User: The target is a sulfur carrier protein from Actinomycetes: MIEIDVNGSALRLPEGAAVSTVVSALTGRAVTPEGTAEDGAPLGVAVAVDAVLVPRARWGSHRLGPGARVEVLTAAQGG
The starting minibinder, our first template, is: DPEIRALQNEFAEKYNLLLKVSKERGTYGKGKRAAESANKIMKKKFNQALRAGDKERALRVLEMIIAILEEYIAN

In silico complex, binder last:
């Protein structure tokens, strides 16, 4: 397990976790390595790691190390 | 500040583009609500960063919300 900082709070993840793992954990939705929801609806999420935006296409390949500072911005989803 | 202004202009362009494509797709109500929600969150986070004197975070908020609008536009 590794520990990272997501929006100022600790989150524990398996070693080798990617940005897509973080997005899935936060949203409760299955997220592909290409940064899409498997349910087909837009995620409304953007991610930065260590102050650098990570494009959705790289969420599956961007591995996180211990102590990574992850910022997640979520637009409200209409009900 | 020219960096902030450039991203604010890009945000406005993407905001209006989302409305335009939503009309073309017949989903204007949904698209308008998504654009308005993104704008509300952007303004909240952007102003918080400016009040903290954190220009880098203010720029990052704009970049991140633009990326969210681009996802909605591409849909």
């Amino acid at each position: 397990m590794i520990e990272i900082d997501v929006n100022g709070s600790a989150l524990r993840l398996p070693e080798g976790a990617a940005v897509s793992t973080v997005v899935s954990a936060l949203t409760g939705r299955a997220v592909t390595p290409e940064g899409t929801a498997e349910d087909g609806a837009p995620l409304g999420v953007a991610v930065a790691v260590d102050a650098v935006l990570v494009p959705r296409a790289r969420w599956g390949s961007h591995r996180l190390g211990p102590g990574a500072r992850v910022e997640v911005l979520t637009a409200a989803q209409g009900g | 500040d020219p960096e902030i202004r450039a991203l604010q202009n890009e945000f406005a362009e993407k905001y209006n583009l989302l409305l335009k494509v939503s009309k073309e797709r017949g989903t204007y109500g949904k698209g308008k609500r998504a654009a308005e929600s993104a704008n509300k969150i952007m303004k909240k986070k952007f102003n918080q960063a400016l009040r903290a004197g954190d220009k880098e975070r203010a720029l990052r908020v704009l970049e991140m919300i633009i990326a969210i609008l681009e996802e909605y536009i591409a849909n």

Reply: All structures and changes in binding here are computed, not measured.

User: Round 1 changes binder arginine 57 to isoleucine, glutamate 63 to lysine, alanine 67 to leucine and glutamate 71 to serine. Which way does binding move?

Reply: Binder Arg57 and Glu71 form salt bridges with target Glu71 and Arg56, respectively; the other two make marginal contact. Predicted binding drops sharply. No reliable pose emerges, possibly because both bridges are removed.

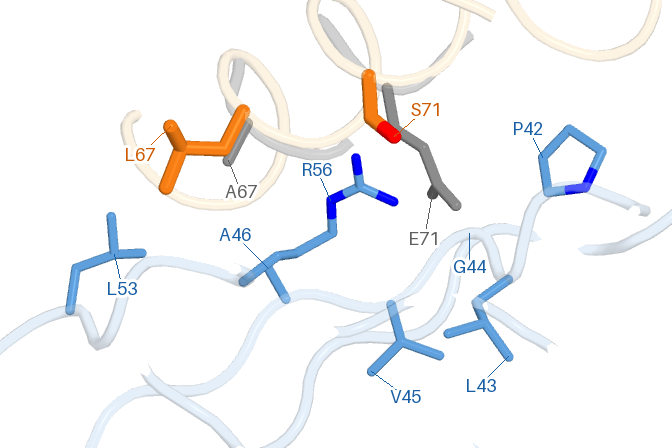
Glutamate 71 to serine and alanine 67 to leucine, overlaid on the template pose near target Ala46 and Arg56, with old side chains gray, new ones orange and target residues blue. Here and below, any dashes link polar atoms that lie close in one sampled model; the description keeps to bonds found in a majority of the models.

User: What's the likely effect of arginine 60 to lysine, glutamate 63 to isoleucine, and isoleucines 65 and 68 to tryptophan?

Reply: Arg60 pairs with target Glu71, Glu63 grazes target Leu53, and both isoleucines touch target Leu73. Likely a large loss. Placement is uncertain; two tryptophans may overcrowd the interface.

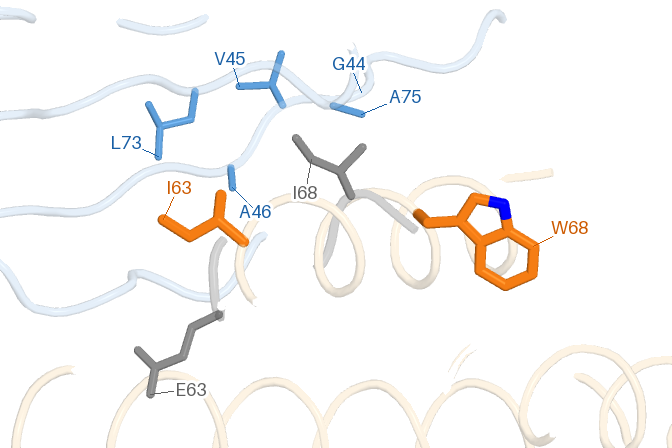
Isoleucine 68 to tryptophan and glutamate 63 to isoleucine, with target Ala46 and Leu73.

User: Would isoleucine 41 to leucine be preferred over the template?

Reply: Ile41 rests against target Leu73. Neither version is predicted to bind better, so the template stays. Leu41 meets target Ala75 instead, and binder Ile65 loses target Leu73, suggesting some tolerance for repacking.

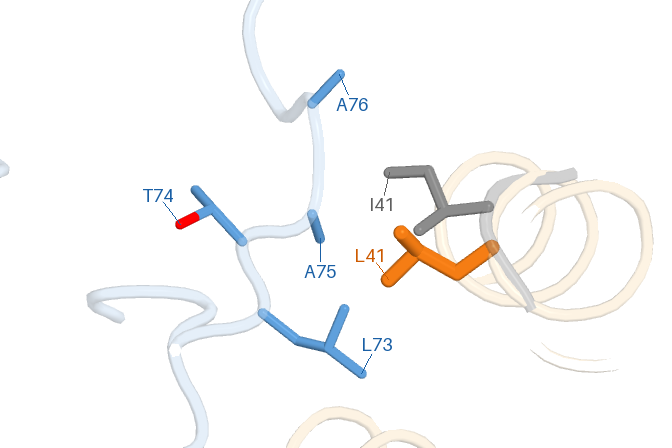
Isoleucine 41 to leucine, near target Leu73 and Ala75.

User: Which way does binding go with methionine 64 to isoleucine?

Reply: Met64 lies across target Ala46 to Ala48, Leu53 and Glu71 to Leu73. Predicted binding deteriorates greatly. There is no dependable pose; shorter, branched isoleucine probably cannot span these strands.

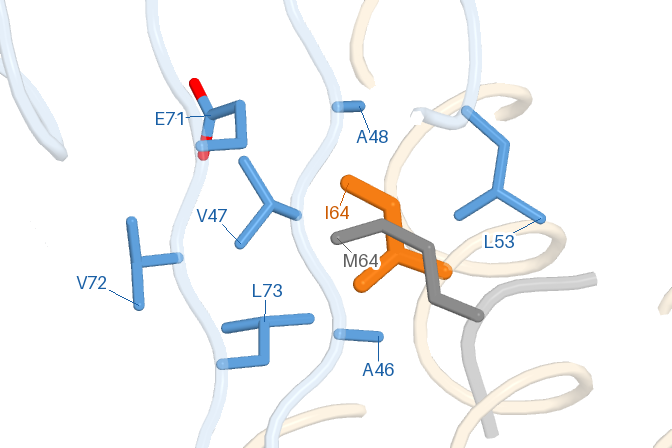
Methionine 64 to isoleucine, near target Ala46, Leu53 and Leu73.

User: What should follow from arginine 60 to alanine, methionine 64 to phenylalanine, glutamate 71 to aspartate and tyrosine 72 to isoleucine?

Reply: The first two share target Ala48, the others target Pro42. Likely a heavy loss. The complex is unresolved, perhaps because strand and loop contacts are disturbed together.

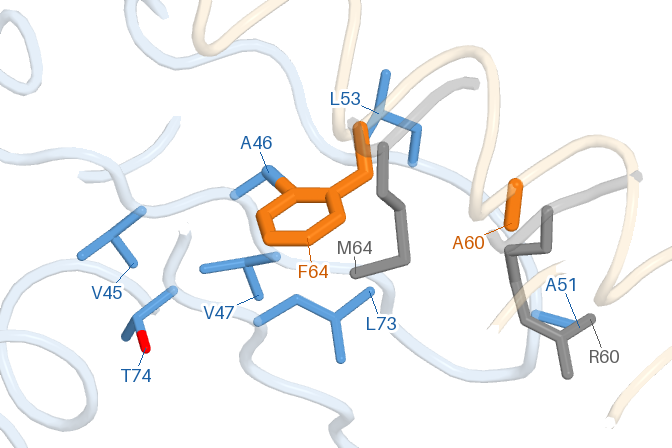
Methionine 64 to phenylalanine and arginine 60 to alanine, near target Ala46 and Ala51.

User: Would alanine 38 and isoleucine 41 to glutamate, with methionine 64 and isoleucine 65 to tyrosine, beat the template?

Reply: Ala38 brushes target Ala75, and the rest touch target Leu73. No, the template is predicted to bind far better. No convincing pose appears; these polar groups may suit the hydrophobic patch poorly.

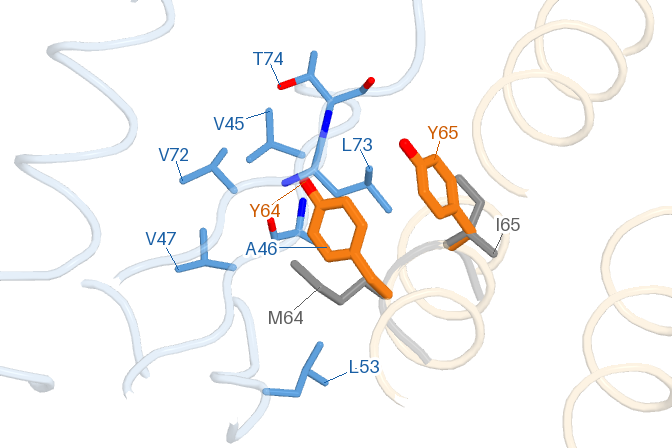
Methionine 64 and isoleucine 65 to tyrosine, overlaid on the template pose near target Leu53 and Leu73.

User: Where does binding head with alanine 38 to proline, arginine 60 to leucine, methionine 64 to glutamine and glutamate 71 to aspartate?

Reply: Ala38 skims target Ala75, Arg60 and Met64 cover target Ala48, and binder Glu71 pairs with target Arg56. Steeply downward, in the prediction. Without a trustworthy pose, helix disruption by proline and lost hydrophobic packing are only possibilities.

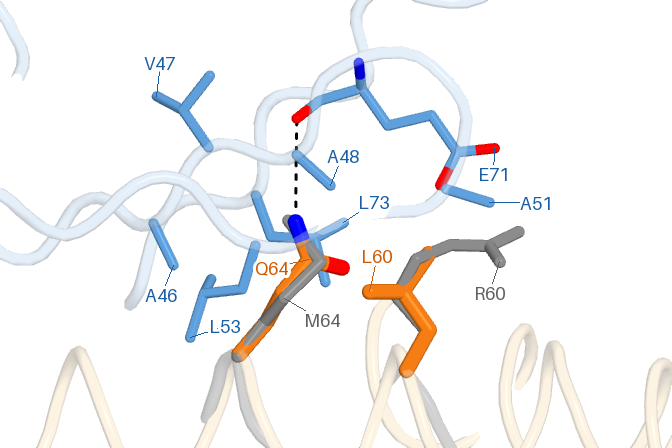
Methionine 64 to glutamine and arginine 60 to leucine, near target Ala48 and Leu53.

User: What's the likely effect of arginine 60 to glutamate, glutamate 63 to serine, isoleucine 68 to phenylalanine and tyrosine 72 to histidine?

Reply: Arg60 bridges to target Glu71, Glu63 grazes target Leu53, and the others cover target Gly44. Likely a major loss. Contacts are uncertain, but Glu60 could repel target Glu71.

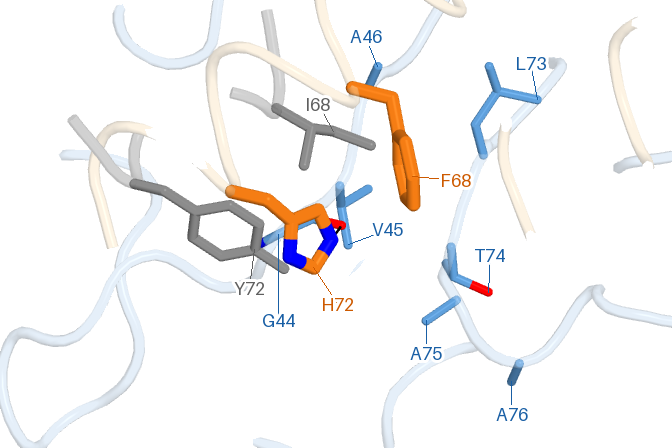
Isoleucine 68 to phenylalanine and tyrosine 72 to histidine, near target Gly44 and Ala75.

User: Is methionine 64 to lysine preferable to the template?

Reply: Met64 sits among target Val47, Leu53 and Leu73. No, expected binding is far weaker. The variant finds no clear position; lysine is long and flexible too, but burying its charge is probably costly.

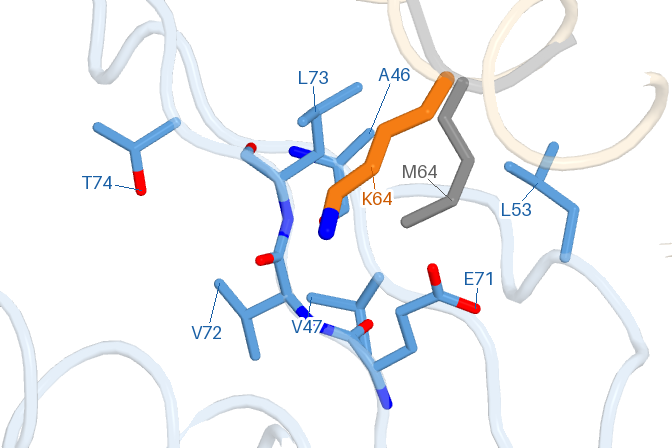
Methionine 64 to lysine, overlaid on the template pose near target Val47 and Leu73.

User: How does binding shift with serine 37 to threonine, arginine 60 to glutamate, isoleucine 68 to tyrosine and tyrosine 72 to leucine?

Reply: Ser37 hydrogen-bonds to target Ala76's backbone, Arg60 pairs with target Glu71, and the others meet target Gly44. Predicted binding falls steeply. The arrangement is unclear; charge reversal or bulk at 68 could contribute.

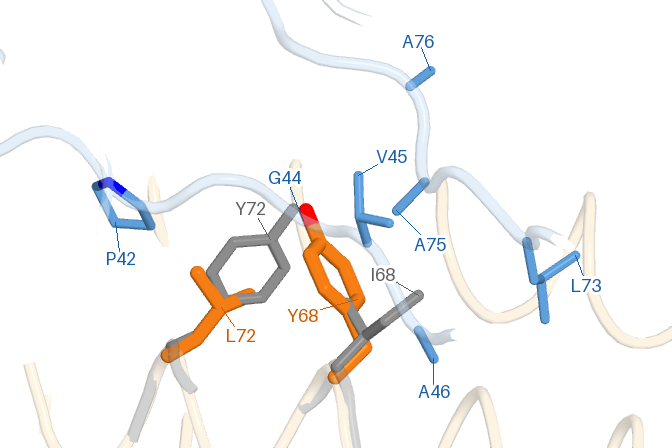
Isoleucine 68 to tyrosine and tyrosine 72 to leucine, overlaid on the template pose near target Pro42 and Gly44.

User: What's expected from isoleucine 41 to threonine, isoleucine 68 to leucine, glutamate 71 to arginine and tyrosine 72 to tryptophan?

Reply: The isoleucines touch target Leu73, the others target Pro42. Likely a large loss. No pose is credible, though Arg71 might repel target Arg56, which glutamate attracts.

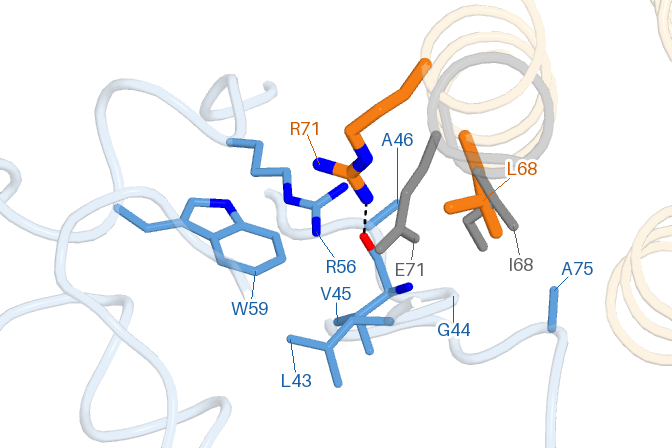
Glutamate 71 to arginine and isoleucine 68 to leucine, near target Gly44 and Arg56.

User: Would arginine 57 to methionine be preferred?

Reply: Arg57 forms a salt bridge with target Glu71. No, predicted binding is about equal, and the template stays. Met57 hardly reaches that glutamate, while binder Ser37 gains a hydrogen bond to target Ala75's backbone. The bridge appears dispensable.

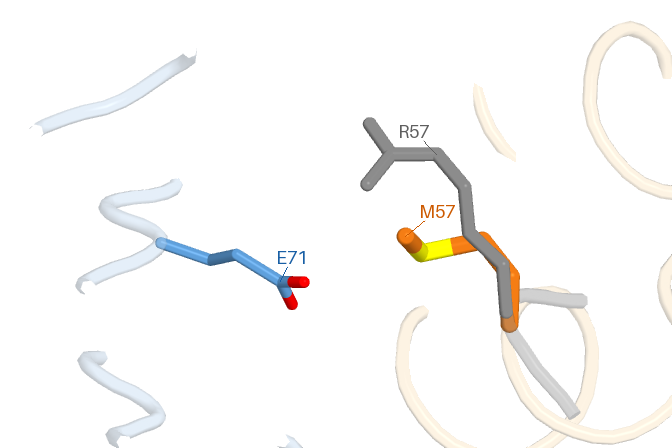
Arginine 57 to methionine, beside target Glu71.

User: Which direction follows alanine 38 to glutamate, glutamate 63 to aspartate, isoleucine 68 to glutamate and tyrosine 72 to isoleucine?

Reply: The first two make glancing contacts, while Ile68 and Tyr72 share target Gly44. Predicted binding deteriorates badly. Placement is unreliable; a buried charge at 68 is one plausible cause.

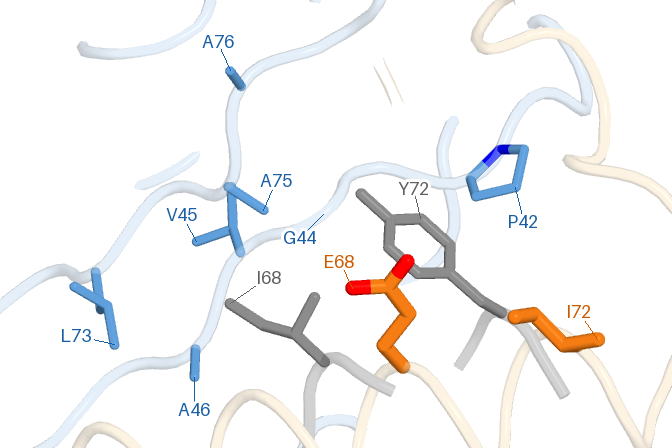
Isoleucine 68 to glutamate and tyrosine 72 to isoleucine, overlaid on the template pose near target Pro42 and Ala46.

User: What's the likely effect of isoleucine 65 to phenylalanine?

Reply: Ile65 touches only target Leu73. Likely a gain, and this becomes the template. Phe65 covers target Leu73, Thr74 and Ala75, so broader packing probably helps. Binder Ile68 trades target Leu73 for Thr74, and binder Ser37's hydrogen bond moves from target Ala76 to Ala75.

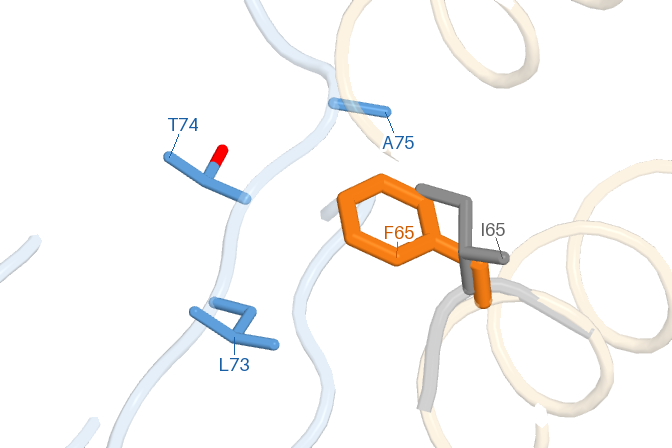
Isoleucine 65 to phenylalanine, beside target Leu73, Thr74 and Ala75.

User: Would serine 37 to glutamine, phenylalanine 65 to leucine, alanine 67 to serine and glutamate 71 to aspartate beat this template?

Reply: Ser37 and Phe65 contact target Ala75, Ala67 grazes target Ala46, and binder Glu71 hydrogen-bonds to the target backbone at Leu43 and Gly44. No, the template is predicted to bind far better. Asp71 keeps those bonds and Ser67 bonds to target Arg56, but Gln37 loses serine's hydrogen bond and Leu65 reaches only target Leu73. These losses may outweigh the additions.

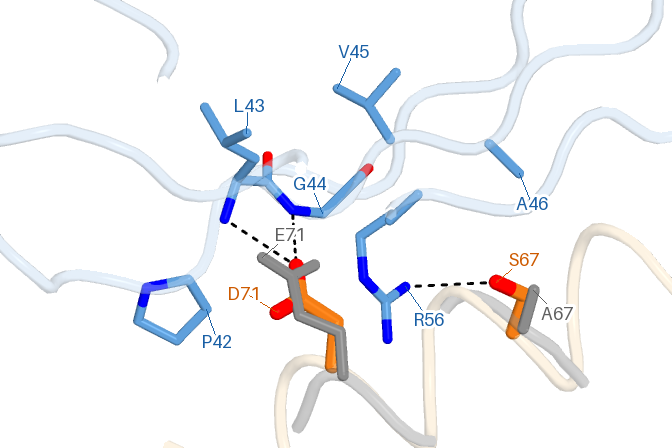
Glutamate 71 to aspartate and alanine 67 to serine, near target Leu43, Gly44 and Arg56.

User: Which way does binding move with lysine 45 to tyrosine, arginine 60 to histidine, phenylalanine 65 to tryptophan and isoleucine 68 to serine?

Reply: Lys45 and Phe65 touch target Leu73, Arg60 pairs with target Glu71, and Ile68 covers target Gly44 to Ala46. Predicted binding plunges. No firm pose emerges; serine may leave a gap, and tryptophan may not fit.

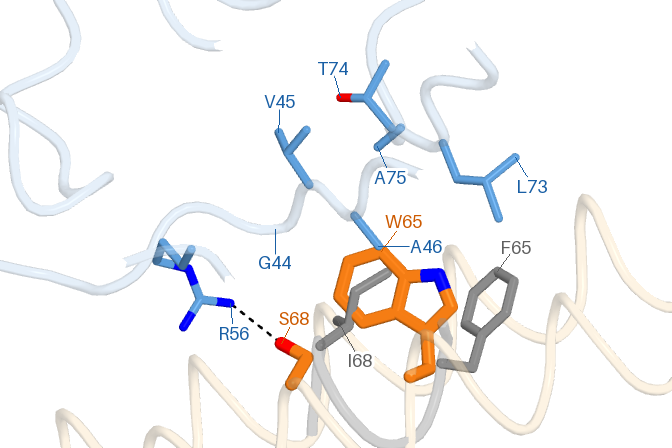
Phenylalanine 65 to tryptophan and isoleucine 68 to serine, near target Ala46 and Leu73.

User: What should follow from proline 2 to leucine, threonine 27 to isoleucine, glycine 29 to serine and isoleucine 41 to glutamine?

Reply: Only Ile41 has a steady contact, now with target Ala75. Likely a gain, and all four edits are kept. Gln41 still touches that alanine and the others stay off the interface, so contacts don't explain the improvement.

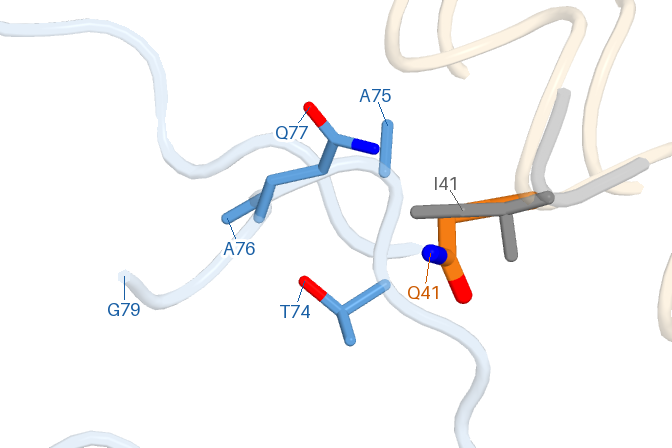
Isoleucine 41 to glutamine, near target Ala75 and Gln77.

User: Which design is best overall?

Reply: The one carrying Leu2, Ile27, Ser29, Gln41 and Phe65 has a confidently modelled interface and is predicted to bind far better than the start: DLEIRALQNEFAEKYNLLLKVSKERGIYSKGKRAAESANKQMKKKFNQALRAGDKERALRVLEMFIAILEEYIAN

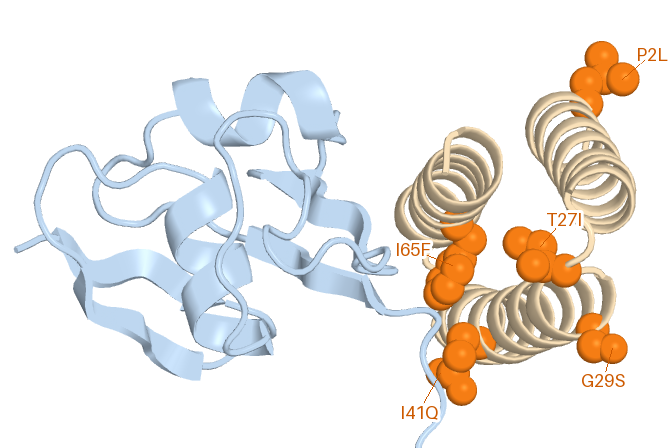
The final complex, with the target pale blue, the binder pale orange and side chains that differ from the start as orange spheres.

User: What does this target want from a binder?

Reply: The predictions favor a helix laying hydrophobic side chains across the target strands around Ala46 and Leu73. Single edits give the clearest evidence: flexible, uncharged methionine at binder position 64 and phenylalanine at 65. Binder Ile68 and Tyr72 extend that packing toward target Gly44 and Pro42.

Around this core, binder Glu71 and Ser37 hydrogen-bond to target backbone, and binder Arg60 pairs with target Glu71. These three, like 68 and 72, change only in combinations, so their individual importance is inferred. Binder positions 41 and 57 look more forgiving.

The predictions argue against isoleucine or lysine at 64 and, less directly, against aromatic or polar replacements at 68 and charge reversals at 60 or 71.